# Reading mutations in a nanobody against an HTH gntR-type protein

The target was an HTH gntR-type domain-containing protein.

Target sequence: MGEIQRPGALYQQVAAEIRSGISTGEYKPGSPLPSESQLIERYKVSRPTVRKAIAALRAEGLIEVIHGKGSYVRALPAPAVTIERTITRSGTTFRTGHHAWEQAETPAIYRTATTAITGPLLGLAEEEALFGVDRLLTDPATGTRALHTVLIPFATADQAEQLAEAPDTEPEQIYAILTAAGHKLTWHETVSARMPLPDERSTLDIPDATPILHTARVTHGTDQRPLILEELRASADRAQLGYRITAYSPRTLRPA

Starting nanobody, numbered sequentially along the chain: EVQLVESGGGVVQPGGSLRLSCAASGFTISKKAMYWYRQAAGIERELIASIYTAGYTDYVDSVKGRFTISRDNSENTMYLQMNSLRAEDTGLYYCARGRGRSSRELDLADYWGQGTLVTVSS

All structures and all gains or losses in binding were predicted by computation, and none was checked by measurement.

## 1. G100V

The first variant carried G100V in the nanobody's CDR3, and its predicted affinity was far lower than that of the starting design. G100 had made a hydrogen bond from its backbone to the target's E127. With valine there, no reliable binding pose emerged. Glycine fits tight spaces and allows backbone angles that branched valine does not, so the loop may have lost the shape needed to reach E127. The starting design was kept.

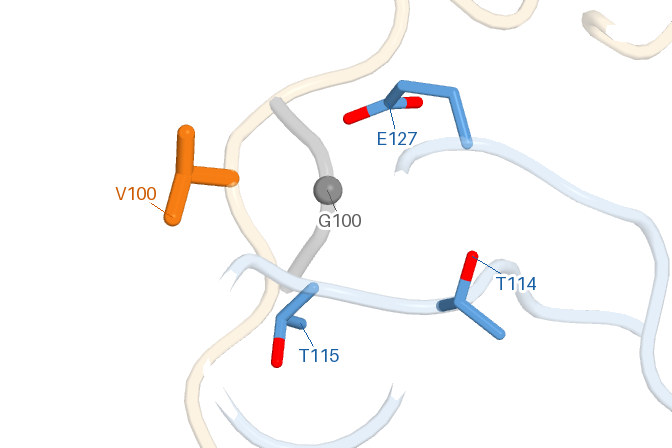
G100V overlaid on the earlier design's pose, with the old residue in gray, the new side chain in orange and target residues T114, T115 and E127 in blue. The close-ups each come from a single predicted structure, whose polar contacts are dashed; only those that persist from model to model count as bonds in the text.

## 2. T53P and Y56F

Two CDR2 mutations, T53P and Y56F, gave a variant that was expected to be a much weaker binder. The side chain of T53 had hydrogen-bonded to the backbone of target residues E126 and E127 and rested against E127, while its own backbone paired with that of E127. The nanobody's Y56 had lain against the target's F154 and A155.

The variant could not be placed on the target with confidence. Proline lacks both threonine's hydroxyl and a backbone NH, which makes it a plausible cause, but the effect of removing the hydroxyl from Y56 was not tested separately. Neither mutation was retained.

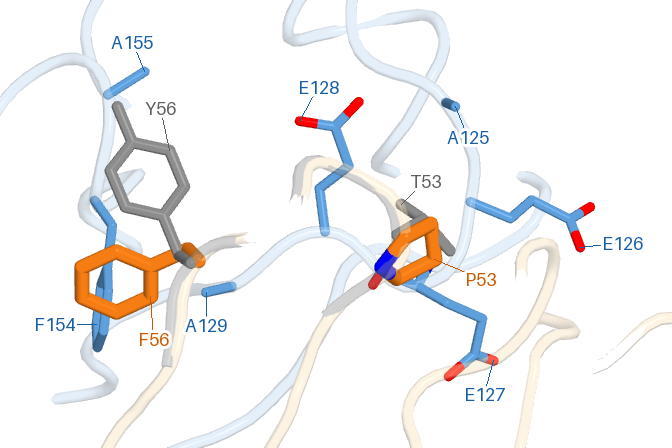
T53P and Y56F superimposed on the earlier design's pose, with target residues A125 to A129, F154 and A155.

## 3. S103G and L106D

With S103G and L106D in CDR3, predicted affinity was far higher than for the starting design. S103 had only grazed the target's Y110, R111 and T112, whereas G103 made a hydrogen bond from its backbone to T112. Position 106 had no persistent contact with the target as either leucine or aspartate. Elsewhere, the nanobody's K32 gained a salt bridge with target E127, and its R104 and E105 settled against target Y110.

Removing the serine side chain may have let CDR3 lie closer to this strand of the target. Aspartate might also suit a position away from the interface better than hydrophobic leucine, so the credit belongs to the pair. Both mutations were carried forward in the best design so far.

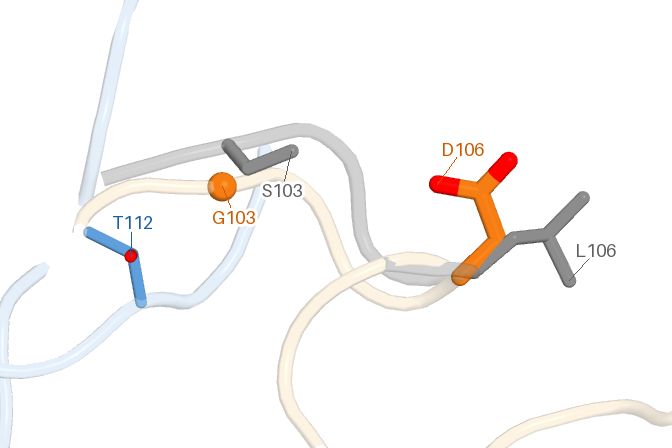
S103G and L106D, shown with target residue T112.

## 4. K32Y and G100V

Combining K32Y in CDR1 with G100V in CDR3 left predicted affinity far lower than that of the best design so far. Both original residues had engaged the target's E127, K32 through a salt bridge and G100 through a backbone hydrogen bond. Tyrosine cannot supply lysine's positive charge, and valine at 100 had already fared poorly in the starting design. The modelled complex was too uncertain to show new contacts, and the pair was dropped.

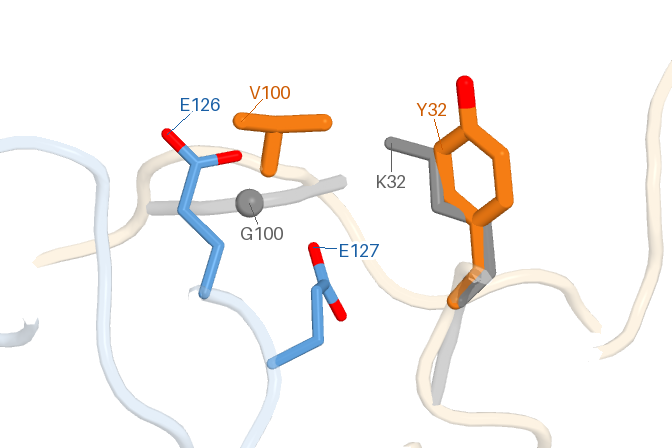
K32Y and G100V laid onto the earlier design's pose, beside target residues E126 and E127.

## 5. Y56R

The CDR2 variant Y56R was expected to be a much weaker binder. In the best design so far, Y56 sat against F154, A155 and D158 on a helical part of the target. Arginine could in principle pair with D158, but no dependable pose was found. This patch probably favors a flat aromatic ring over a flexible, charged side chain. Tyrosine stayed.

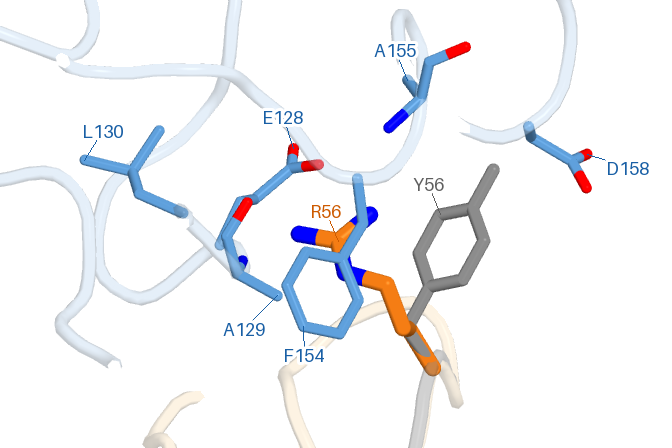
Y56R overlaid on the earlier design's pose, with target residues including A129, F154, A155 and D158.

## 6. K32R

Predicted affinity was far lower after the single CDR1 mutation K32R. Lysine had formed a salt bridge with the target's E127, and although arginine is also positive, the variant had no well-defined position on the target. Charge alone therefore seemed insufficient. Arginine's broad guanidinium group may fit poorly where several nanobody residues converge on one glutamate. Lysine was kept.

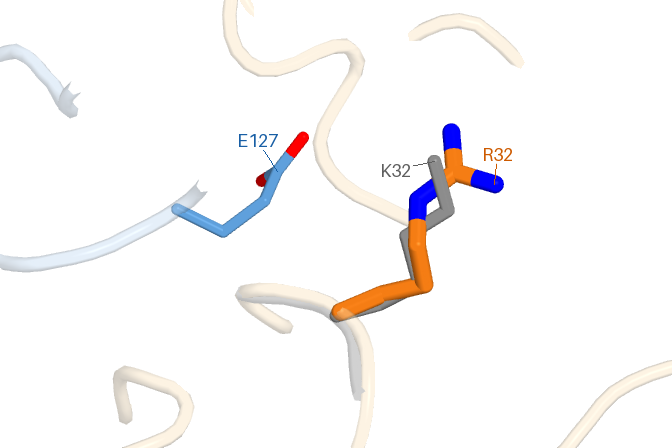
K32R superimposed on the earlier design's pose, next to target residue E127.

## 7. G103Y

G103Y, in CDR3, produced what was expected to be a much weaker binder. The backbone of G103 had hydrogen-bonded to the target's T112, and with tyrosine the binding arrangement became uncertain. If that bond depends on the loop approaching the strand closely, a bulky ring would be hard to accommodate. Glycine remained at 103.

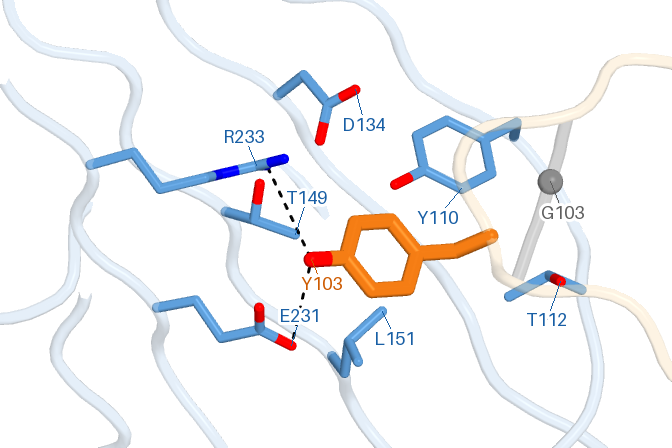
G103Y with surrounding target residues, including Y110, T112 and D134.

## 8. G100V

G100V was next made alone in the design carrying S103G and L106D, and predicted affinity was again far lower. G100 still used its backbone to hydrogen-bond to target E127 in that design, and the valine variant again lacked a trustworthy pose. The other CDR3 changes had evidently not made valine acceptable. G100V could thus have accounted for the result of variant 4 by itself, leaving the effect of K32Y unknown. The mutation was discarded.

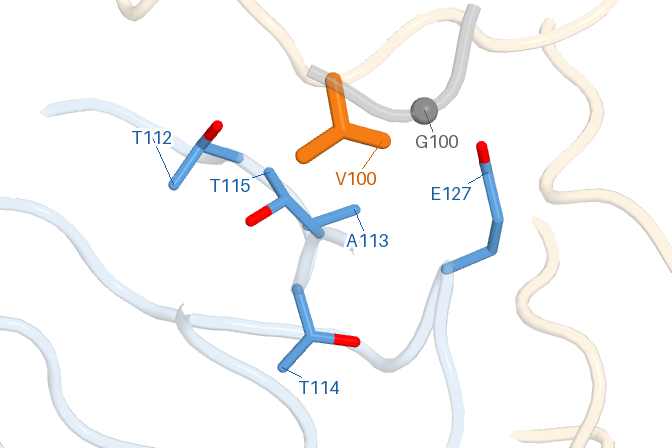
G100V laid onto the earlier design's pose, with target residues T112 to T115 and E127.

## 9. G98N and E105D

A variant with G98N and E105D, both in CDR3, was expected to be a far weaker binder. G98 had made only glancing contact with the target's E127, and N98 formed a hydrogen bond to it. The nanobody's E105 had leaned on target Y110 and R111 and hydrogen-bonded to the R111 backbone. The shorter D105 kept that bond but lost the packing.

Other nanobody contacts disappeared too: the packing of A33 against E127, the backbone hydrogen bond from G100 to E127, and a salt bridge from R104 to the target's D134. These losses apparently outweighed the new hydrogen bond, which shows why an added contact has to be judged along with its surroundings. Neither mutation could be singled out, and neither was kept.

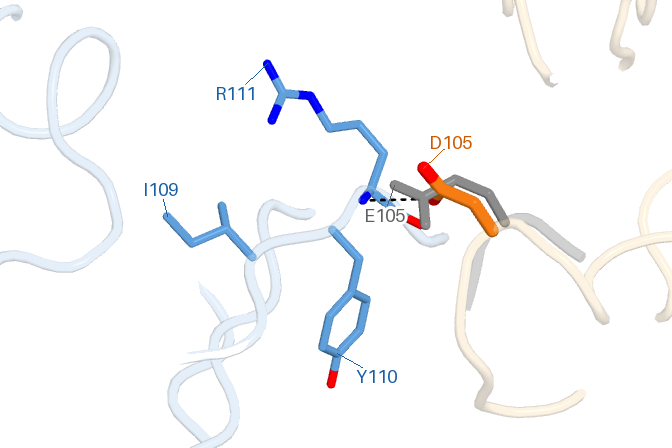
E105D beside target residues I109, Y110 and R111.

## 10. D58I and E105D

Pairing D58I in CDR2 with E105D in CDR3 gave a much lower predicted affinity. D58 had formed a salt bridge with the target's R111 and packed against R111 and F154, while E105 had contacted Y110 and R111. The variant's own contacts could not be assigned reliably. Isoleucine removed a negative charge beside R111 and aspartate shortened another of its partners, so either could have contributed. The best design so far was unchanged.

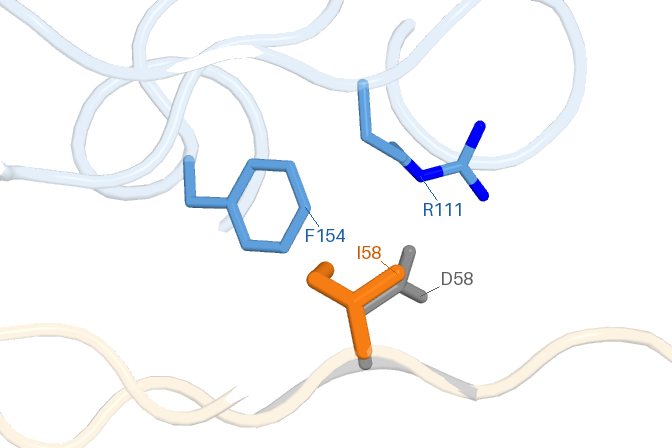
D58I overlaid on the earlier design's pose, with target residues R111 and F154.

## 11. T53R and L108Y

With T53R in CDR2 and L108Y in CDR3, the nanobody was expected to be a much weaker binder. T53 had held the backbone of target E126 and E127 through hydrogen bonds, and L108 had rested on target T112. No convincing complex was obtained with the larger side chains. Although its charge complements the glutamates, arginine probably could not reproduce threonine's short reach to their backbone. Tyrosine may also have crowded T112. Both mutations were set aside.

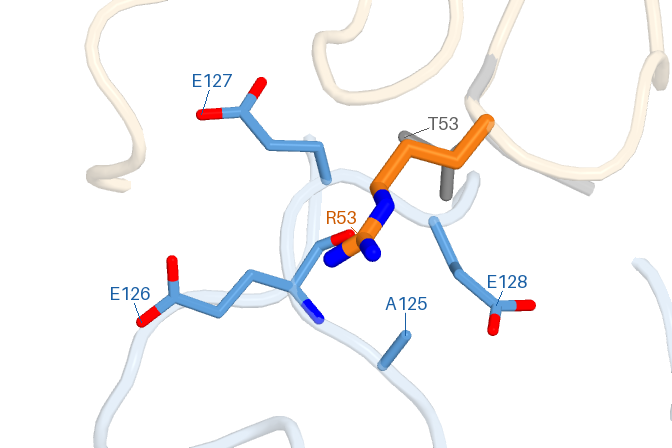
T53R superimposed on the earlier design's pose, with target residues A125 to E128.

## 12. G103D

For the CDR3 mutation G103D, predicted affinity was far lower. Glycine's backbone had bonded to the target's T112, whereas the aspartate variant could not be positioned reliably. Aspartate and tyrosine differ greatly in size and charge, so their similar outcomes suggested that this position is best left without a side chain. G103 was retained.

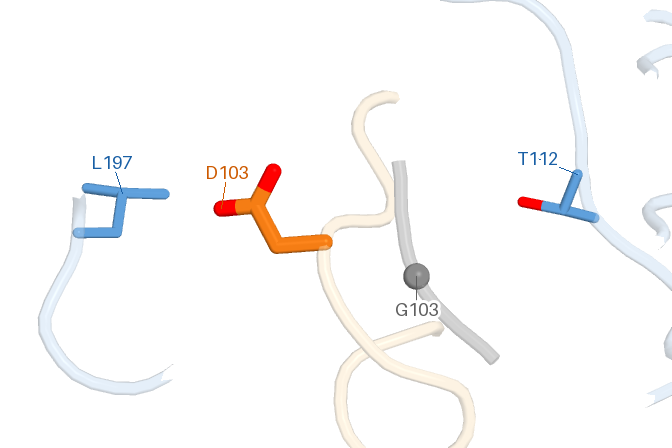
G103D shown with target residues T112 and L197.

## 13. D58W and G98T

The variant combining D58W in CDR2 with G98T in CDR3 was expected to be a far weaker binder. D58 had touched the target's F154 and paired with R111, and G98 had just brushed target E127. The new pose was too doubtful to interpret. Tryptophan offers more surface but cannot form a salt bridge, and threonine may have crowded the residues around E127. Their effects were not separated, and neither went forward.

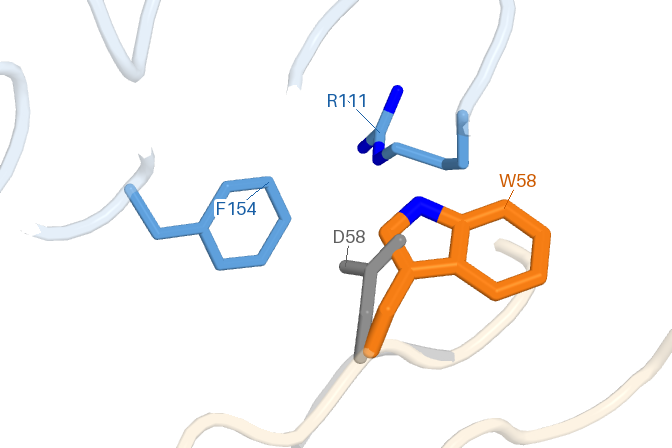
D58W laid onto the earlier design's pose, beside target residues R111 and F154.

## 14. R99N

R99N, in CDR3, gave a higher predicted affinity than the best design so far. Both arginine and asparagine made only marginal contact with the target's E127, so the contacts did not explain the gain. An effect on the loop's preferred shape is one possibility. R99N was carried forward alongside S103G and L106D.

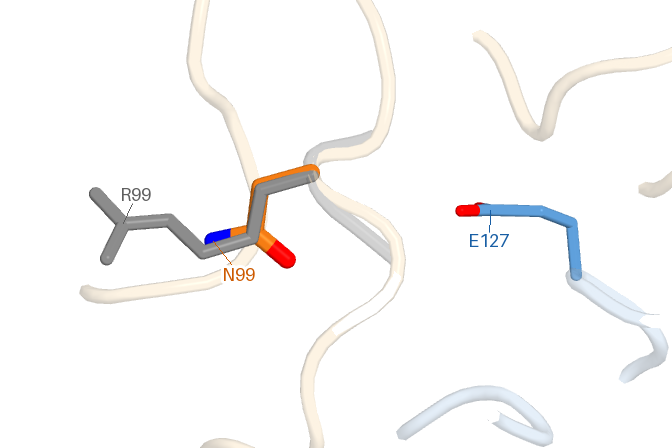
R99N next to target residue E127.

## 15. T53E

After T53E in CDR2, the nanobody was expected to be a much weaker binder. T53 had nestled against target E127 and hydrogen-bonded to the backbone of E126 and E127, but no credible pose was found with glutamate. Its carboxylate cannot donate a hydrogen bond as threonine's hydroxyl does, and it was probably repelled by this acidic stretch of the target. Threonine was kept.

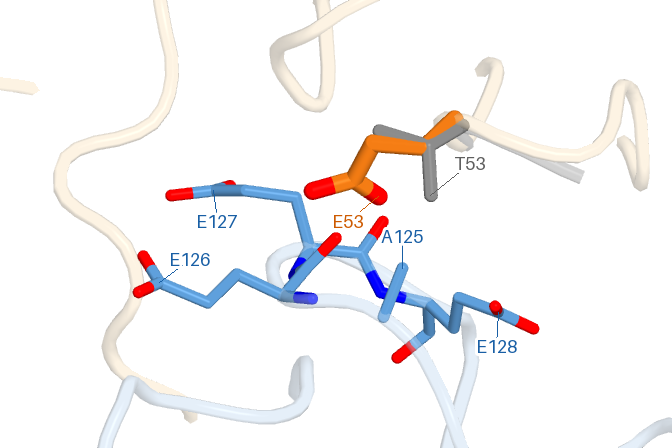
T53E overlaid on the earlier design's pose, with target residues A125 to E128.

## The best design and what the target favors

The best design overall carried R99N, S103G and L106D. It was expected to be a much stronger binder than the starting nanobody, and its interface was modelled with confidence.

Final sequence: EVQLVESGGGVVQPGGSLRLSCAASGFTISKKAMYWYRQAAGIERELIASIYTAGYTDYVDSVKGRFTISRDNSENTMYLQMNSLRAEDTGLYYCARGNGRSGREDDLADYWGQGTLVTVSS

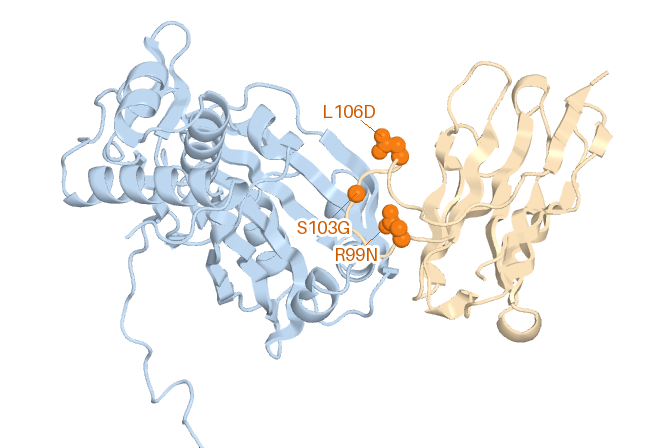
The whole final complex, with the target in pale blue, the nanobody in pale orange and the side chains that differ from the start as orange spheres.

The predictions favored a binder that surrounds the target's E127 with closely fitted partners. Lysine at nanobody position 32 supplied the salt bridge, A33 and G100 offered backbone hydrogen bonds, and threonine at 53 bonded to the target's backbone. Nearby, aromatic side chains provided packing, with the nanobody's Y52 on target A113, E128 and A129, and its Y56 on F154 and A155. An acidic residue at nanobody position 58 complemented target R111.

Along the target strand from Y110 to T112, the favored CDR3 had glycine at 103 bonding to T112 and leucine at 108 packing against it. The long side chains of its R104 and E105 lay on Y110, with R104 also pairing with target D134 and E105 reaching the R111 backbone. Asparagine was preferred to arginine at nanobody position 99, though it had little direct contact.

The predictions argued against adding bulk at the binder's G100 or G103, placing arginine at 32 or 56, or putting a negative charge at 53. Replacing D58 with a hydrophobic residue and shortening E105 also looked unfavorable, although these were tested only alongside other mutations. Overall, the modelled target favored compact residues where the binder's backbone made the contact, and a complementary charge was not enough to justify a change in side-chain shape.